The target was a helix-turn-helix (HTH) binding protein from Gaiavirus, or possibly one domain of it. Its sequence was: MPQFIDDPRWSTENVSKIMQHNGIHSPADLAKAIPISRATLYRAFGTNWSGRATERLVEAIAVRFRVPSYLLVKESPCSAPQPTKRPESGKRNRSGSRGDR

The binder was a nanobody of 120 residues, which began as: QVQLQESGGGLVQAGGSLRLSCAASGSSISDAFLGWYRQAPGKQRELVAAILDDGITYYANSVKGRFTISRDNAANTVYLQMNSLKPEDTAVYYCNVEYEYGEFSSTDYWGQGTQVTVSS

Computed backbone of the complex, before any changes:
């Protein structure tokens, strides 16, 4: 059963570096590399690789470019310095956990 | 099936303006991601401008401040106002309509293109 998860924001700096390294200059270019509509990518990234990051999109990018998911997002101020020690309720902590939106 | 008809292209002097129109039939564009692409000879097709169903717009850096995309959902038409045209804007311009049917699924429709030629 999916959990309510606040969507983090993209790490604009890290995302733009990853995209530039891979020759991706816009969300339209990214749509050629991953199976996600241009509309969804523009909603997620705007014009500057910024905005809210959904779990499914973070995982798709992490898998495609072989980068750890945590590099793609800003840590929440409440959880940024903390290692994850709490047992996770109802879900595994693998990279790529999916919530349906 | 969706059909797209571009119009408004032509020959114009540098510094001039053109307005492209793309009339859609067969389905409403109200929920669609709309775009204008262009392809110059020997180059890959590139996105020029896009507009989402909520009205937010995106532009290629080379056209920012000169081009404006807009939509008229009641007329089922998307427009590209092109001002301060440069010879580098010479290309075939294509209208594109993308419909989503799931977060990871979409269908594209393309027009046949309209030629824009900007003479120096």
């Amino acid at each position: 059963m999916p959990q309510f998860i606040d969507d983090p924001r993209w790490s604009t700096e890290n995302v733009s570096k990853i995209m530039q390294h891979n020759g991706i200059h816009s969300p339209a270019d990214l749509a050629k590399a991953i199976p996600i509509s241009r509309a969804t990518l523009y909603r997620a990234f705007g014009t500057n690789w910024s905005g809210r990051a959904t779990e499914r999109l973070v995982e798709a990018i992490a898998v495609r470019f072989r980068v750890p998911s945590y590099l793609l997002v800003k840590e929440s101020p409440c959880s940024a310095p903390q290692p994850t020690k709490r047992p996770e309720s109802g879900k595994r902590n693998r990279s790529g956990s999916r919530g349906d939106r | 099936q969706v059909q797209l008809q571009e119009s408004g292209g032509g020959l114009v002097q540098a510094g001039g303006s053109l307005r492209l129109s793309c009339a859609a039939s067969g389905s409403s564009i109200s929920d669609a991601f709309l775009g204008w692409y262009r392809q110059a000879p020997g180059k890959q097709r590139e996105l020029v401008a896009a507009i989402l169903d909520d009205g937010i717009t995106y532009y290629a850096n080379s056209v920012k401040g000169r081009f404006t995309i807009s939509r008229d959902n009641a007329a089922n038409t998307v427009y590209l106002q092109m001002n301060s045209l440069k010879p580098e804007d010479t290309a075939v311009y294509y209208c594109n309509v993308e419909y989503e049917y799931g977060e990871f699924s979409s269908t594209d429709y393309w027009g046949q293109g309209t030629q824009v030629t900007v003479s120096s």

The site on the target centred on a helical stretch bearing Arg38, Ala39, Thr40, Tyr42 and Arg43. Around it lay Arg56, also in a helix, and the loop residues Ile36, Ser37, Gly46 and Thr47. Numbering ran sequentially along each chain, without an antibody scheme.

Nothing here was measured; every structure and every effect was a computed prediction. Each variant was built on the working design, the best one so far, and its changes were kept only if it improved on that design.

## Variant 1: Y58R

We began in the binder's CDR2, where Tyr58 lay against the target's Tyr42, Gly46 and Thr47 and hydrogen-bonded to the Tyr42 backbone. After Y58R, predicted affinity stood below that of the working design. The variant could not be placed reliably. A flexible, positive chain was probably a poor substitute for a flat ring beside an arginine-rich site.

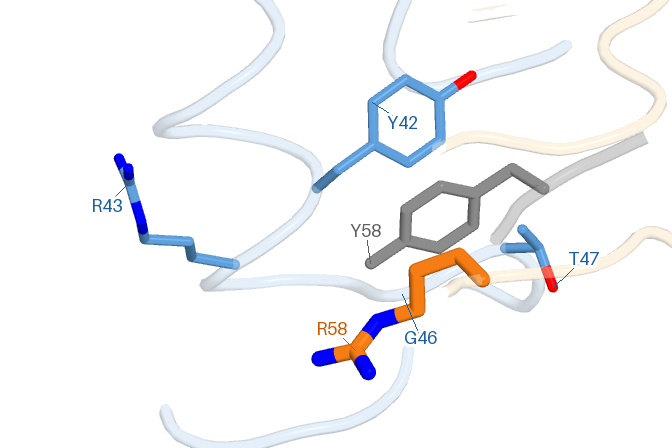
Y58R is shown near the target's Tyr42, Arg43, Gly46 and Thr47, with the old side chain gray, the new one orange and target residues blue. Dashes in these pictures mark polar contacts in a single prediction; the text counts only contacts that most of the models share.

## Variant 2: F33M and L52G

In CDR1, Phe33 covered the target's Arg38, Ala39 and Tyr42, while Leu52 in CDR2 touched Arg43. The predicted effect of F33M with L52G was unfavorable for binding. No dependable arrangement emerged. Losing the ring or stripping away the leucine side chain could each have been responsible.

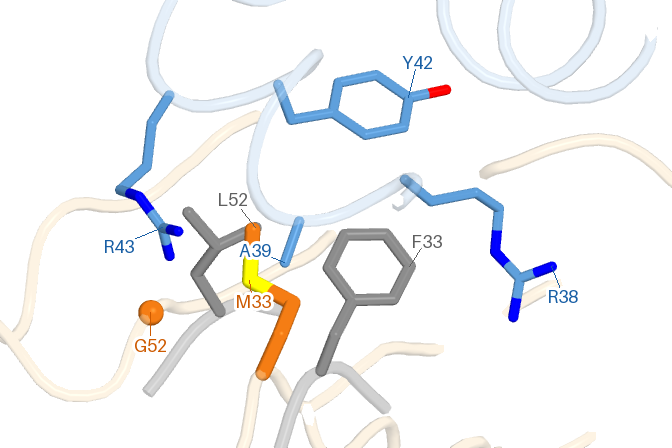
F33M and L52G are shown with the target's Arg38, Ala39, Tyr42 and Arg43.

## Variant 3: E100Q and E103L

Next came two CDR3 acids. Glu100 hydrogen-bonded to the target's Ser37 and Thr40 and formed a salt bridge with Arg43; Glu103 paired with Arg56. With E100Q and E103L, the modelled interaction lost a great deal of strength. Its geometry was uncertain, but removing both negative charges plausibly reduced attraction to the arginines.

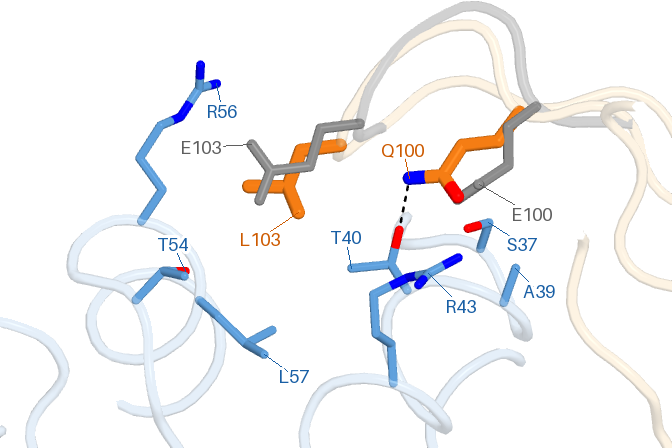
E100Q and E103L are shown with target residues including Ser37, Thr40, Arg43 and Arg56.

## Variant 4: D53W

Asp53 in CDR2 made a salt bridge with the target's Arg43. Modelling D53W suggested much poorer binding, with no trustworthy placement. Tryptophan removed the charge and added considerable bulk, and either might have mattered.

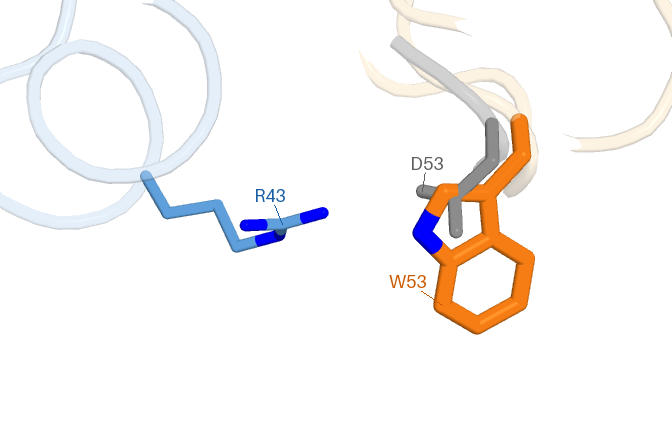
D53W is shown beside the target's Arg43.

## Variant 5: E98R

Glu98 in CDR3 touched the target's Ser37, paired with the Arg38 side chain and hydrogen-bonded to the backbone of Arg38 and Ala39. For E98R, computed binding was far weaker, and the complex was poorly defined. Arginine cannot accept those backbone hydrogen bonds, and it would presumably have repelled Arg38.

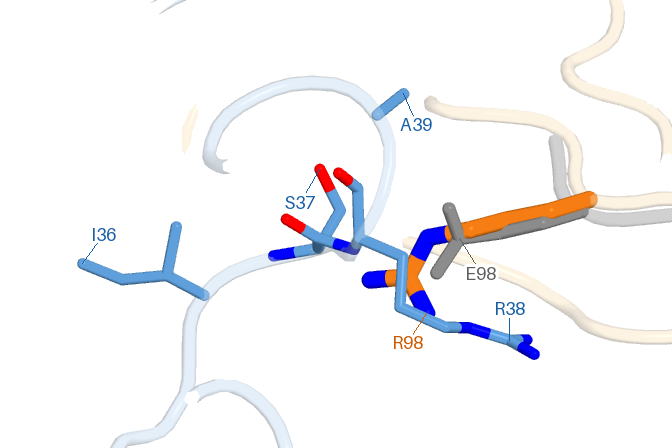
E98R, laid onto the earlier design's pose, is shown with the target's Ile36, Ser37, Arg38 and Ala39.

## Variant 6: D31N and E103D

Asp31 in CDR1 had no lasting target contact, whereas Glu103 reached Arg56. When D31N and E103D were introduced, the predicted complex was about as tight as before. Neither new residue held a contact, though the binder's Phe104 now touched the target's Thr40. The bridge to Arg56 therefore seemed dispensable.

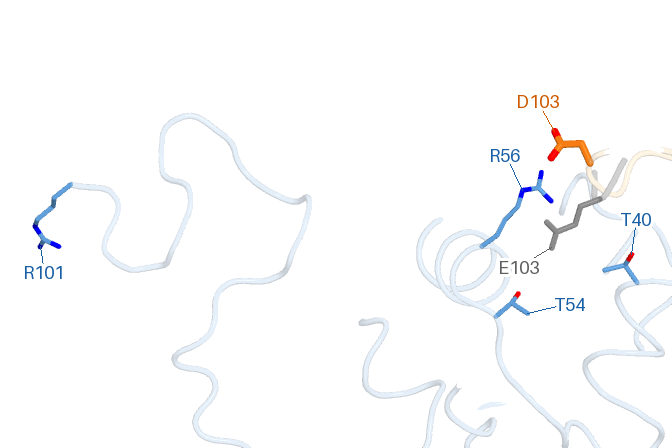
E103D is shown with target residues including Thr40, Thr54 and Arg56.

## Variant 7: F33Y and Y58R

Here both rings beside the target's Tyr42 changed: Phe33, which also met Arg38 and Ala39, and Tyr58, which also met Gly46 and Thr47. Predicted affinity after F33Y and Y58R fell far below the working design's. No convincing pose was found. The drop exceeded that for Y58R alone, hinting that an added hydroxyl at position 33 was also unwelcome.

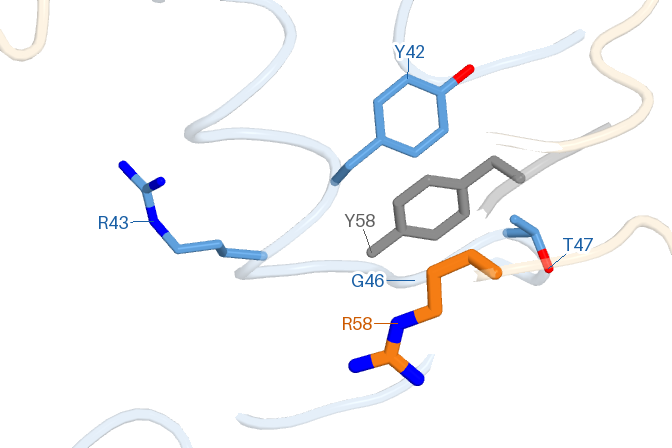
Y58R is shown with the target's Tyr42, Arg43, Gly46 and Thr47.

## Variant 8: T57A

Thr57 in CDR2 made no steady contact with the target. The computed effect of T57A was favorable for binding, and it entered the working design. Ala57 made no contact either, but the binder's framework Leu47 now reached the target's Ala28, and its Phe104 reached Thr40. The benefit was presumably indirect, perhaps a small resettling of the binder.

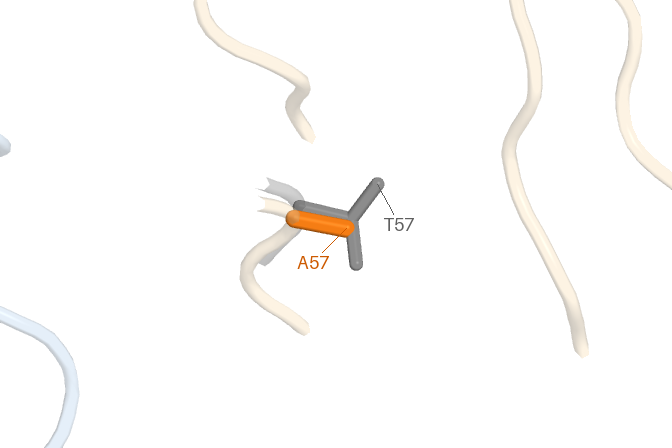
T57A is shown with no target residue close enough to be drawn.

## Variant 9: Y58D and E98Q

The binder's Tyr58 rested on the target's Tyr42, Gly46 and Thr47, and its Glu98 gripped Arg38 and the neighbouring backbone. With Y58D and E98Q, the predicted interaction lost strength. The binder shifted. Asp58 hydrogen-bonded to Tyr42 but left Gly46, and Gln98 kept only the bond to the Ala39 backbone. The smaller surface and the lost salt bridge may both have contributed.

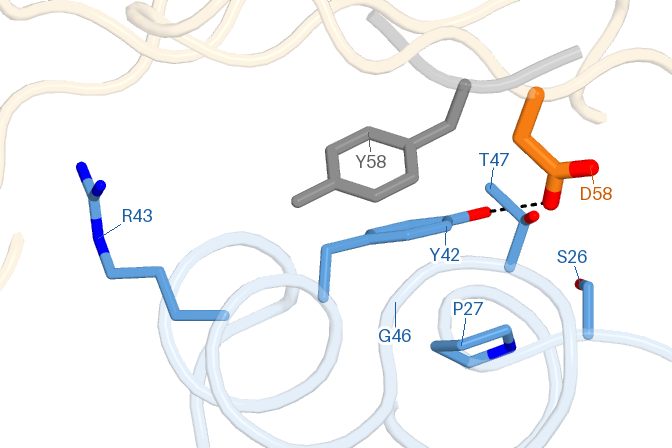
Y58D is shown with target residues including Tyr42, Arg43, Gly46 and Thr47.

## Variant 10: S106E and D108W

Further along CDR3, Ser106 grazed the target's Ser37, and Asp108 formed a salt bridge with Arg38. Calculations on S106E with D108W suggested much poorer binding. The binder could not be positioned with confidence. Both side chains had grown and Arg38 had lost a partner, so crowding and lost charge pairing were each plausible.

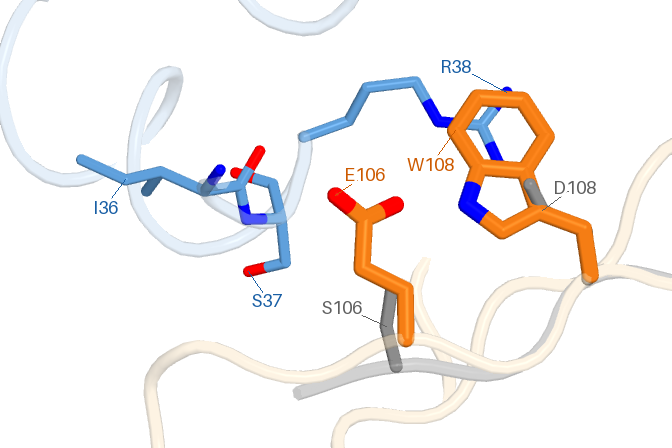
S106E and D108W, laid onto the earlier design's pose, are shown with the target's Ile36, Ser37 and Arg38.

## Variant 11: E100Q and F104Y

Glu100 linked the target's Ser37, Thr40 and Arg43, while Phe104, also in CDR3, lay against Ile36, Thr40 and Arg56. Computed binding for E100Q with F104Y was weaker. Gln100 kept the hydrogen bonds but met Arg43 without a charge. Tyr104 lost Thr40, and the binder's Glu103 lost its bridge to Arg56. Weaker charge pairing was a possible cause, though neither change was tested alone.

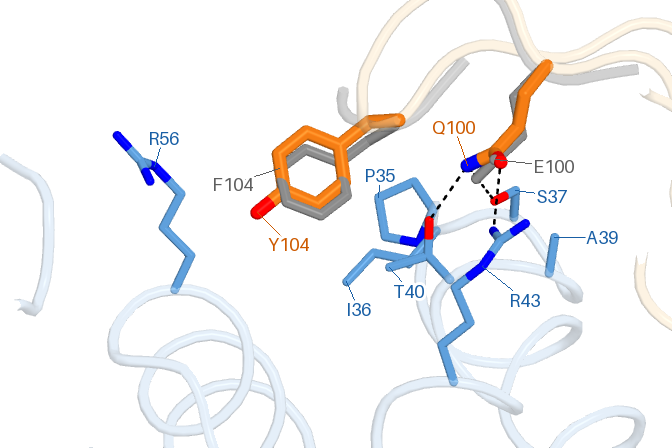
E100Q and F104Y are shown with target residues including Ile36, Ser37, Thr40, Arg43 and Arg56.

## Variant 12: Y101R and E103D

Tyr101 in CDR3 had no steady target contact, and Glu103 paired with Arg56. When Y101R and E103D were introduced, the modelled complex was tighter, so both were carried forward. The binder's Arg101 made no lasting contact, and Asp103 met Arg56 through its own backbone.

The binder's Phe104 left Ile36 and Thr40 but gained a backbone-to-backbone hydrogen bond with Ser37, and its Asp53 regained a bridge to Arg43 that had lapsed. The loop may simply have settled better.

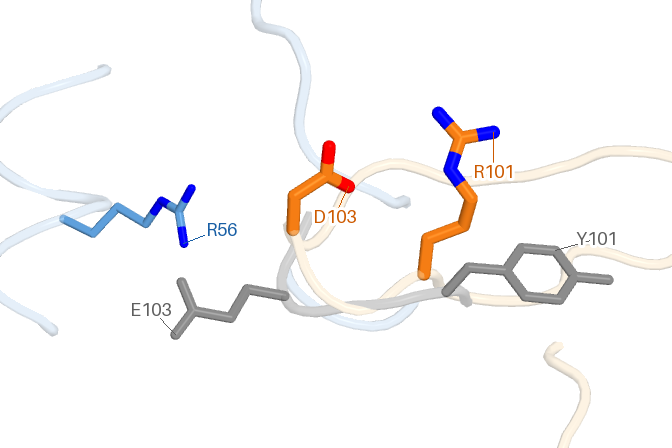
Y101R and E103D are shown with the target's Arg56.

## Variant 13: F33V and D53L

Phe33 still covered the target's Arg38, Ala39 and Tyr42, and Asp53 paired with Arg43. After F33V and D53L, expected affinity stood far below that of the working design. The placement was unreliable. Valine probably covered too little surface, and leucine put another hydrophobic group near Arg43, but their effects could not be separated.

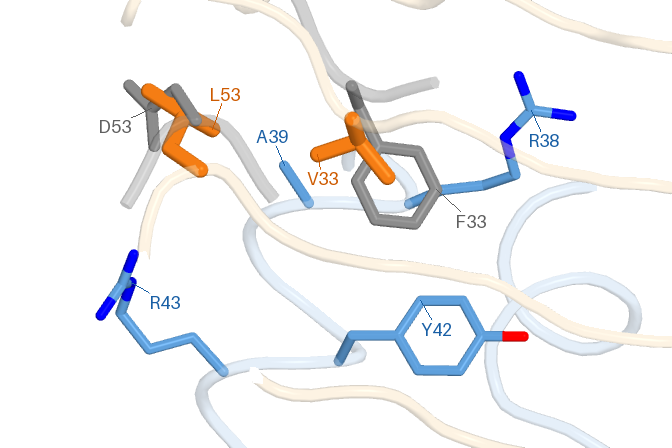
F33V and D53L are shown with the target's Arg38, Ala39, Tyr42 and Arg43.

## Variant 14: Y58F and G102D

The hydroxyl of Tyr58 could bond to the backbone of the target's Tyr42, while Gly102 in CDR3 held no contact. The predicted effect of Y58F with G102D was roughly neutral, and neither was kept. Phe58 lost the hydrogen bond but still lay on Tyr42, Gly46 and Thr47; Asp102 found no partner. The ring appeared to matter more than its hydroxyl.

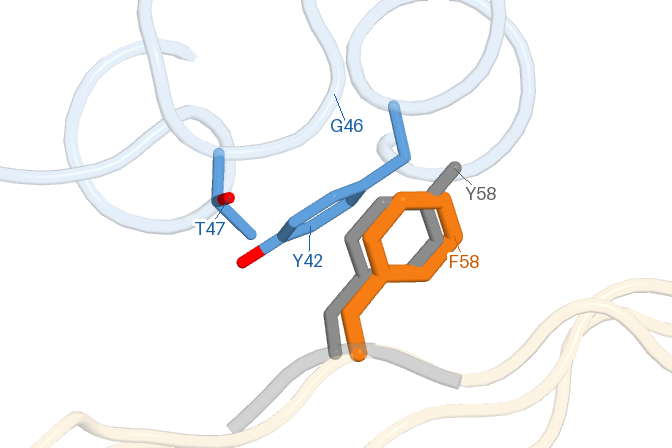
Y58F is shown with the target's Tyr42, Gly46 and Thr47.

## Variant 15: L52D and G102D

Leu52 now touched the target's Ala39 and Arg43, and Gly102 remained out of contact. With L52D and G102D, the modelled interaction gained strength, and both joined the working design. Neither aspartate made a steady contact, and the links from the binder's Asp53 to Arg43 and Asp103 to Arg56 disappeared. The contacts did not explain the gain, although extra negative charge may have suited this positive surface.

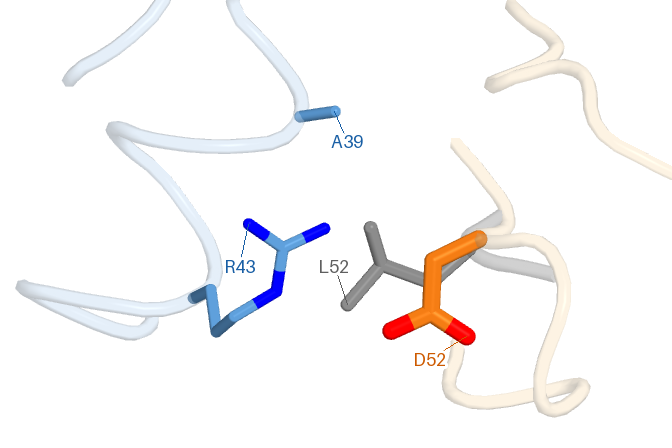
L52D is shown with the target's Ala39 and Arg43.

## Variant 16: Y59H

Tyr59 in CDR2 only brushed the target's Thr47. Modelling Y59H suggested essentially unchanged binding, so tyrosine stayed. His59 was just as peripheral, which probably explained the indifference.

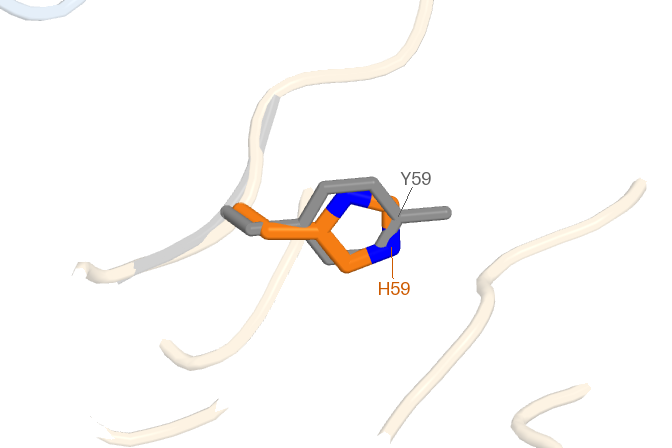
Y59H is shown with the old binder laid onto the new pose and no target residue close enough to be drawn.

## Variant 17: Y58F and S106T

Tyr58 lay on the target's Tyr42, Gly46 and Thr47, and Ser106 touched Ser37. For Y58F with S106T, computed binding was far weaker. Both new residues kept those contacts, yet the binder shifted and its Phe104 lost the backbone bond to Ser37. Since Y58F had been tolerated in another setting, suspicion fell on threonine's extra methyl group, though no variant isolated it.

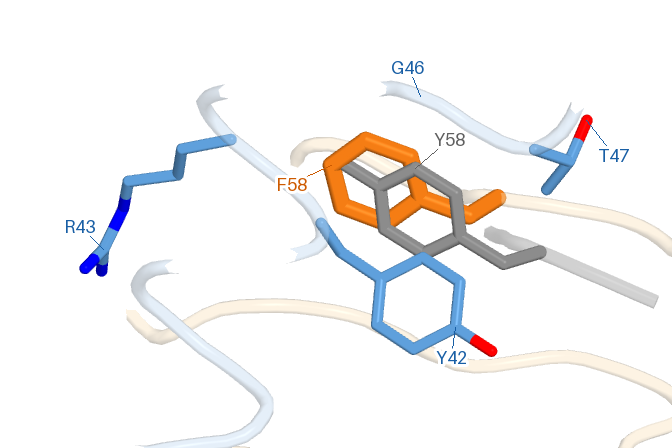
Y58F is shown with the target's Tyr42, Arg43, Gly46 and Thr47.

## What the target asked of a binder

The best design was variant 15, carrying L52D, T57A, Y101R, G102D and E103D. Its sequence was: QVQLQESGGGLVQAGGSLRLSCAASGSSISDAFLGWYRQAPGKQRELVAAIDDDGIAYYANSVKGRFTISRDNAANTVYLQMNSLKPEDTAVYYCNVEYERDDFSSTDYWGQGTQVTVSS

Its predicted binding was far better than the starting design's, with moderate confidence in the interface. None of its new side chains made a steady target contact.

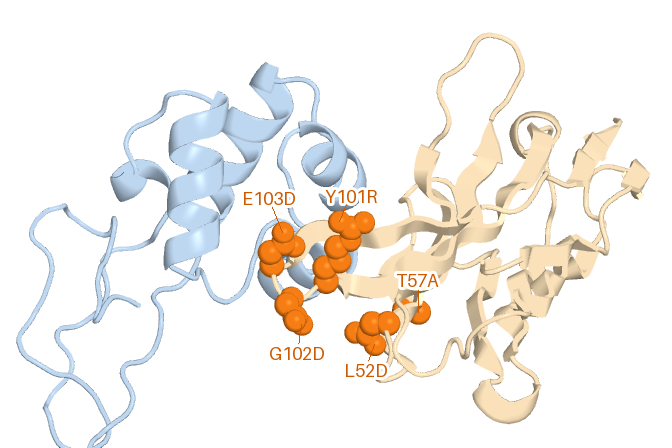
The whole final complex is shown with the target pale blue, the binder pale orange and the side chains that differ from the start as orange spheres.

The predictions favored surrounding the target's Arg38 with acids at binder positions 98 and 108, supported by hydrogen bonds from Asn96 and the framework's Tyr37. Glu98 had the clearest individual evidence. They also favored rings against the target's Tyr42, with phenylalanine at 33 and tyrosine at 58, and the binder's Leu47 alongside. At the target's Ser37, the favored arrangement combined Glu100, a small Ser106 and the backbone of Phe104, whose ring met Arg56.

Around that core, the predictions favored alanine at 57 and aspartates at 52, 53, 102 and 103, although all but 53 among those acids arrived in paired changes. They disfavored arginine at 58 or 98 and large hydrophobic residues at 53. Variants that replaced Phe33, neutralized Glu100, removed Asp108 or enlarged Ser106 also fared worse, always alongside another change, so the cautious course was to leave those positions alone.